Sequence changes in a 64-residue minibinder against a NodB homology domain-containing protein

The target was a NodB homology domain-containing protein from Streptosporangiales.

Target sequence: MKGKRRLTGLIIGLTFAAGCGGGVTSAGSPGSSKSHSPSGTRSPATPRVSPPPRTGLPRPGEVARIPVPANGVPVISSIPTKRKVVFLTIDDGWEQDPGFLRQVRDQRIPITVFAMRDAVEATGSPDAASGGGRYVGAGGWDYFRELRDAGAPIEGHTLTHPNLRALGYERQKAEICGMSTLIRREVGRRPALLRPPFGNYNADTIRAAATCDIKAIMMWTATVQPEGKIAYQVPDKRLRPGDILLLHFRPNLARDFRVLVKKIKRRGFEIGDLGAYLKAAGVPVS

Starting minibinder sequence: MVKYGYLIFKKVDGKLVYVPHSDIKLELEFEDDDVIELEDPDGFELWFFEVRDKDGNIYYALEI

Every statement about binding below rests on a predicted score for the interface, and the structures too were computed, not measured.

1. The first mutant combined D33N, F44P and I64A. In the starting design, D33 lay in a loop, against the target's A231 and in a salt bridge with its K237. F44, in strand 4, packed against R165 and A166. I64, in the loop near the C-terminus, lay against A128, H161 and F198, and its backbone hydrogen-bonded to H248. Computed binding went down sharply relative to the starting design, which remained the running best. The model gave no reliable placement for the mutant, so its new contacts could not be read. Proline is generally a poor fit within a strand, so F44P may have contributed, but the three mutations were not separated.

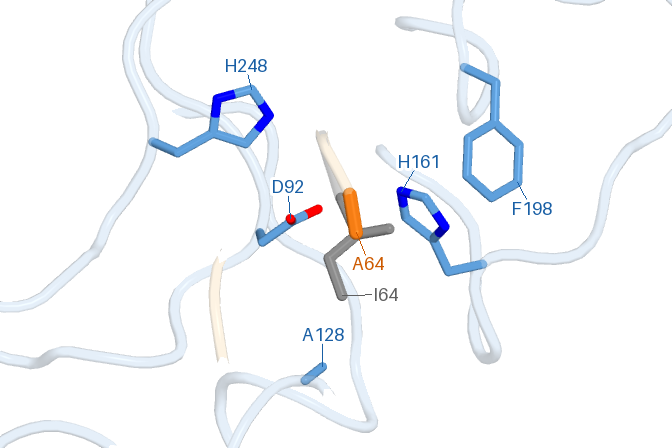
Close-up of I64A laid onto the earlier design's pose, with the old side chain in gray, the new one in orange and target residues D92, A128, H161, F198 and H248 in blue. The close-ups each come from a single predicted structure, whose polar contacts are dashed; the text follows the consensus of the predictions, so the two can differ.

2. The next mutant carried D33L, V35A and L62R. D33 held the contacts with A231 and K237 already described, V35 made only slight contact with the target's Q233, and L62, in strand 5, packed against F198. The modelled interface deteriorated greatly against the running best, and none of the three mutations was kept. Again no trustworthy pose emerged. L62R would have put a positive charge where a hydrophobic side chain had met an aromatic one, a plausible but unproven cause.

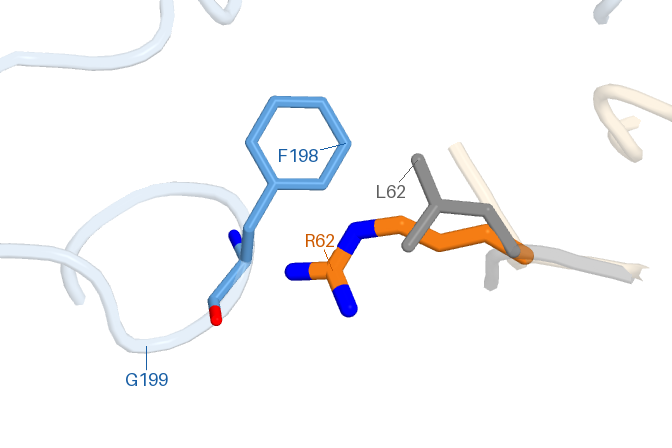
Close-up of L62R laid onto the earlier design's pose, with target residues F198 and G199.

3. E63D was tested alone. E63, in strand 5, hydrogen-bonded to the target's T223 and H248, packed against H248 and formed a salt bridge with R250. This mutant ranked better than the starting design and became the running best, so D63 was carried forward. D63 kept the salt bridge with R250 and the packing against H248, and now hydrogen-bonded to Q225. Elsewhere, the backbone of the binder's H21 gained a hydrogen bond to D127, while W47 lost its packing against L7. Aspartate keeps the negative charge that suits R250 on a shorter side chain, which may have fitted this site better.

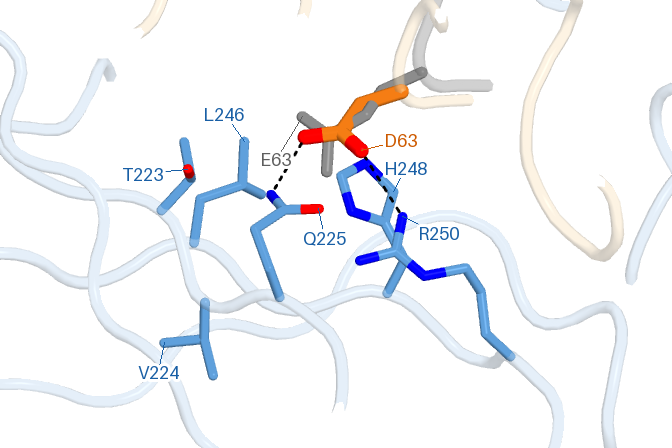
Close-up of E63D, with target residues T223, V224, Q225, L246, H248 and R250.

4. F44D, E45R and L62E were then introduced together. F44 still packed against R165 and A166, E45 made slight contact with N200, and L62 lay against F198. The mutant was predicted to diminish binding severely, and the running best stood. Its pose was too uncertain to show what the new residues touched. Two hydrophobic side chains had become acids, which probably cost packing; a negative charge at position 44, near the target's R165, was evidently not enough to compensate.

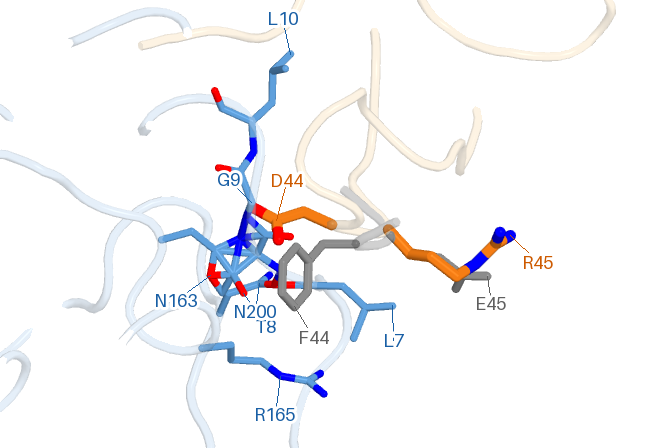
Close-up of F44D and E45R laid onto the earlier design's pose, with target residues L7, T8, G9, L10, N163, R165 and N200.

5. E45K was made by itself. E45 sat in strand 4 with only a slight contact to the target's N200. Predicted binding was essentially unchanged, and the mutation was not carried forward. K45 lightly touched R6 as well as N200, while I64 lost its packing against F198. With so little contact at position 45, even a reversal of charge seems to have mattered little.

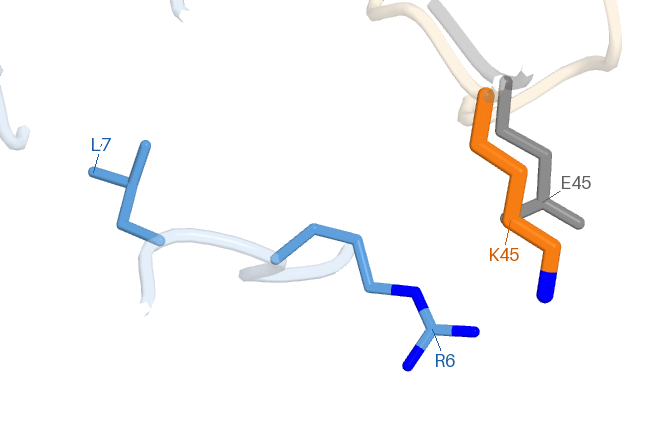
Close-up of E45K, with target residues R6 and L7.

6. The following mutant joined L7F, D34W and I64H. L7, in strand 1, made light contact with the target's D127 and A128. D34, in a loop, formed a salt bridge with K237. I64 packed against A128 and F198, with its backbone hydrogen-bonded to H248. The mutant ranked far worse than the running best, and all three mutations were dropped. The model did not settle on a dependable arrangement. I64H exchanged a hydrophobic side chain for a more polar one beside A128 and F198, which may have hurt, but L7F and D34W could equally have been involved.

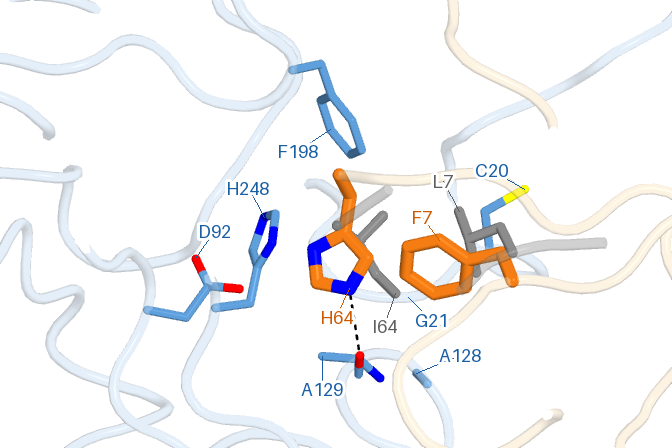
Close-up of I64H and L7F, with target residues C20, G21, D92, A128, A129, F198 and H248.

7. D33E, D40N and F44L came next. D33 now made only light contact with the target's K229, I230 and A231; D40, in strand 3, had no steady contact; F44 packed against R165 and A166. Computed binding fell steeply, leaving the running best in place. No credible pose was available for comparison. The earlier contacts do not readily explain so large a drop, since D33E kept its charge and F44L stayed hydrophobic, although leucine does lack the aromatic ring.

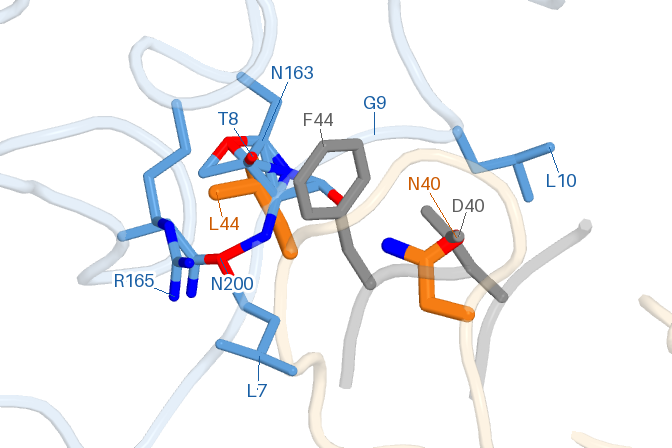
Close-up of F44L and D40N laid onto the earlier design's pose, with target residues L7, T8, G9, L10, N163, R165 and N200.

8. Another mutant combined E37G, D40F and F44L. E37, in strand 3, lightly touched the target's R5 and R6, D40 again had no steady partner, and F44 held its place against R165 and A166. Against the running best, predicted binding was greatly reduced, and nothing was carried forward. The placement was once more unreliable. E37G removed a negative charge close to two arginines, a possible contribution; F44L was also present in the previous mutant, but neither mutant tested it alone.

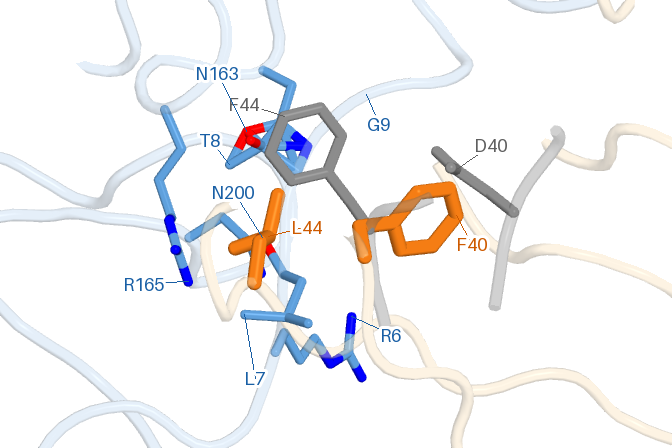
Close-up of F44L and D40F laid onto the earlier design's pose, with target residues R6, L7, T8, G9, N163, R165 and N200.

9. L26D, E45L and W47R were tested as a set. L26, in a loop, had no steady target contact, E45 touched N200 only slightly, and W47, in strand 4, packed against the target's R5 and R6. The modelled interface became much worse, and the running best was retained. The new side chains could not be placed with confidence. W47R would have brought a third positive charge up to two arginines, so repulsion is a reasonable suspicion.

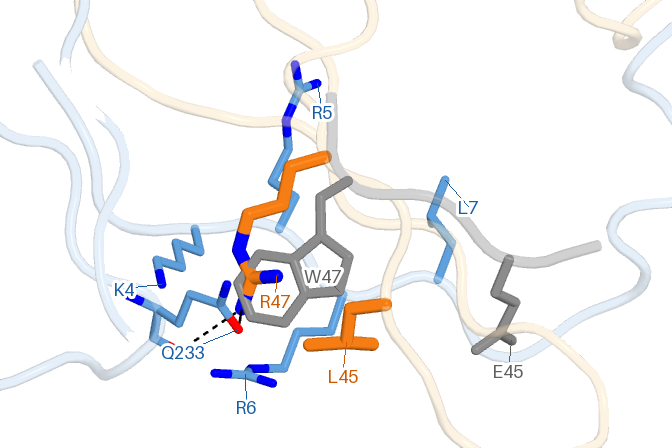
Close-up of W47R and E45L, with target residues K4, R5, R6, L7 and Q233.

10. Y4F, F30A and D40S made up the next mutant. Y4, in a loop, packed against the target's S130, G131, G132 and P251; F30, in another loop, packed against Q225 and P226; D40 had no steady contact. This mutant was predicted to bind far more weakly than the running best, which was left unaltered. Its contacts remained unresolved. F30A removed a large aromatic side chain from beside P226, and the lost packing may explain part of the fall.

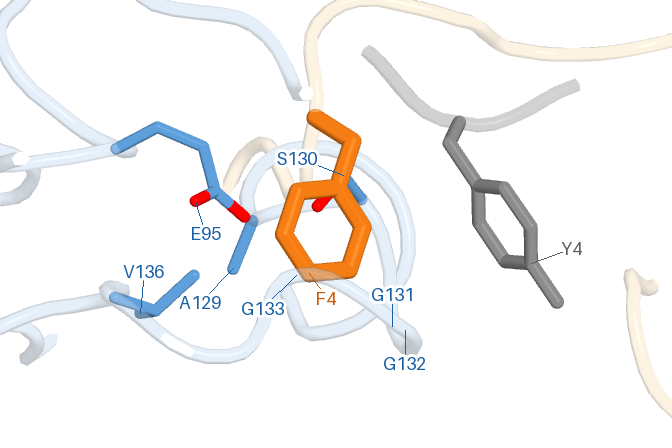
Close-up of Y4F laid onto the earlier design's pose, with target residues E95, A129, S130, G131, G132, G133 and V136.

11. Three neighbours in strand 4 were changed at once: F44Y, E45I and L46A. F44 packed against R165 and A166, E45 lightly touched N200, and L46 packed against F198. The mutant ranked far below the running best and was set aside. No firm pose was predicted. L46A left a much smaller hydrophobic side chain to meet F198, which may have weakened packing, but the effects of the three mutations cannot be divided.

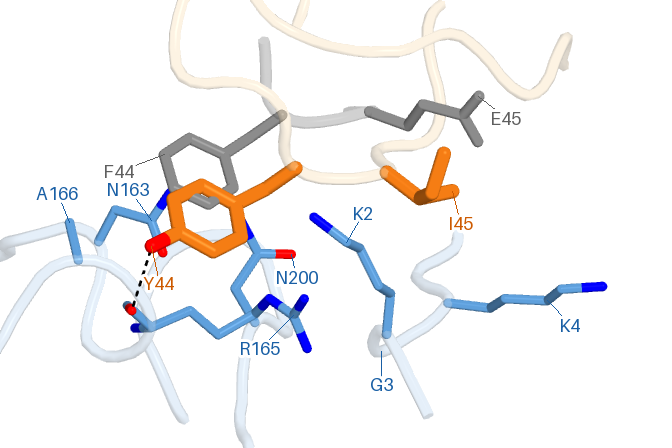
Close-up of F44Y and E45I, with target residues K2, G3, K4, N163, R165, A166 and N200.

12. L7K, E45K and F49V were combined. L7 lightly touched the target's D127 and A128, E45 lightly touched N200, and F49, in strand 4, packed against Q225 and A231. Predicted binding was improved, and all three mutations entered the new running best. K7 made light contact with A129, the backbone of K45 hydrogen-bonded to N200, and V49 kept slight contact with Q225 and A231. The whole pose shifted: F30 and D32 now packed against K229, and the side chain of D32 hydrogen-bonded to the backbone of I230, while Y18 and H21 lost their contacts with D127. The negative charge of D32 near K229 may have helped. E45K had been neutral alone, but the gain cannot be assigned to any one mutation.

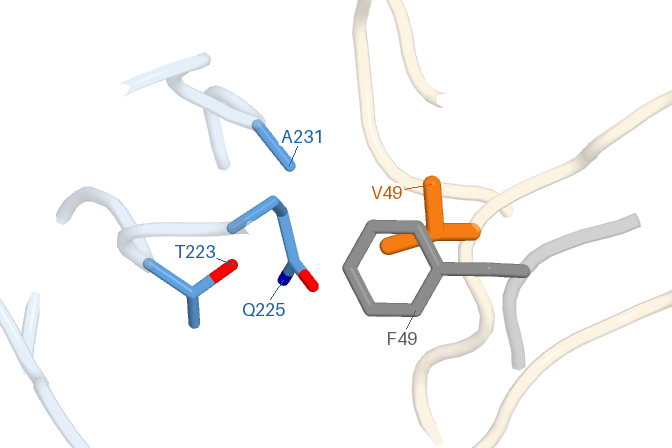
Close-up of F49V, with target residues T223, Q225 and A231.

13. To this design were added E29K, D34F and V35A. E29, in a loop, had no steady contact; D34 packed against the target's K237; V35 packed against A231, Y232 and Q233 and shared a backbone hydrogen bond with Y232. The mutant was predicted to boost binding and became the running best, carrying all three mutations forward. F34 now packed against P235, D236 and K237. A35 stayed against A231 and Q233 and kept the backbone hydrogen bond, and K29 still touched nothing steadily. K7 gained a salt bridge with D127, V49 packed against A231 and I64 against D127, whereas D33 lost its salt bridge with K237. The larger hydrophobic surface of F34 is a likely contributor, though it was not tested alone.

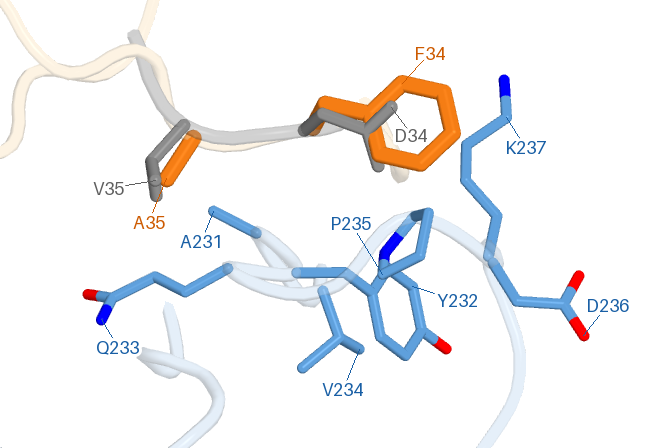
Close-up of D34F and V35A, with target residues A231, Y232, Q233, V234, P235, D236 and K237.

14. L46E was introduced as a single mutation. L46, in strand 4, packed against the target's F198. Computed binding dropped drastically, and L46 was kept. The pose was not dependable enough to describe E46's surroundings. Because nothing else had changed, the predicted loss belongs to this mutation; a charged side chain in place of a hydrophobic one facing F198 is the probable reason.

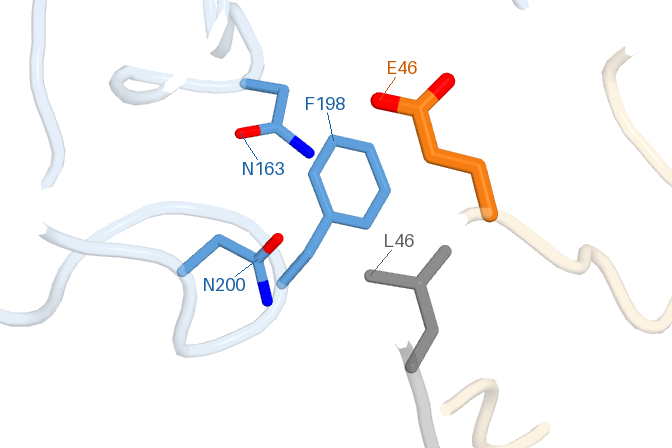
Close-up of L46E laid onto the earlier design's pose, with target residues N163, F198 and N200.

The best design overall was therefore the mutant of paragraph 13, which combined E63D, L7K, E45K, F49V, E29K, D34F and V35A. It was predicted to bind far better than the starting design, with a confidently modelled interface.

Best minibinder sequence: MVKYGYKIFKKVDGKLVYVPHSDIKLELKFEDDFAIELEDPDGFKLWFVEVRDKDGNIYYALDI

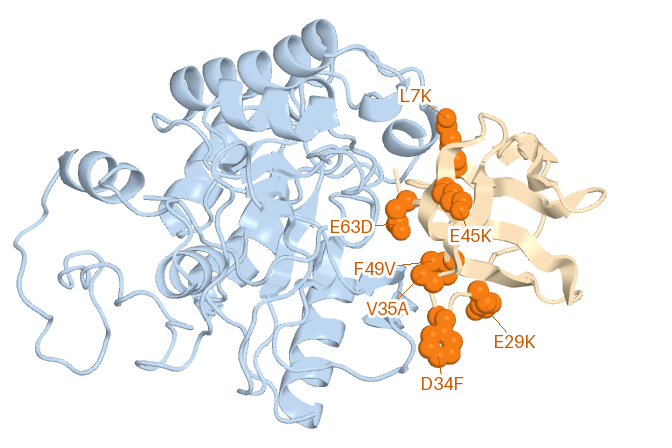
The whole final complex, with the target in pale blue, the binder in pale orange and the side chains that differ from the start as orange spheres.

Taken together, the predictions favored a binder that met this target with hydrophobic side chains at its centre and well-matched charges around them. The clearest demand was at position 46, where leucine faced F198 and glutamate alone was predicted to be ruinous. L62 met the same phenylalanine, and both charged replacements there appeared in mutants that fared badly, though always in company. Phenylalanine at position 44, beside N163, R165 and A166, was best left alone: proline, aspartate, leucine and tyrosine all accompanied large predicted losses, but none was tested singly. F30 and I64 likewise seemed best kept hydrophobic, with the same reservation.

Among the charges, a short acid at position 63 suited R250, and this was shown by a single mutation. D32 faced K229 and K263, and K7 paired with D127. Position 34 accepted phenylalanine against P235, D236 and K237, although tryptophan there had been part of a failed combination. Position 45 tolerated lysine, and small side chains at positions 35 and 49 were compatible with the best design. What the predictions advised against most firmly was a charge at position 46 facing F198; more tentatively, they also disfavored a charge at position 62 and added positive charge beside the target's R5 and R6.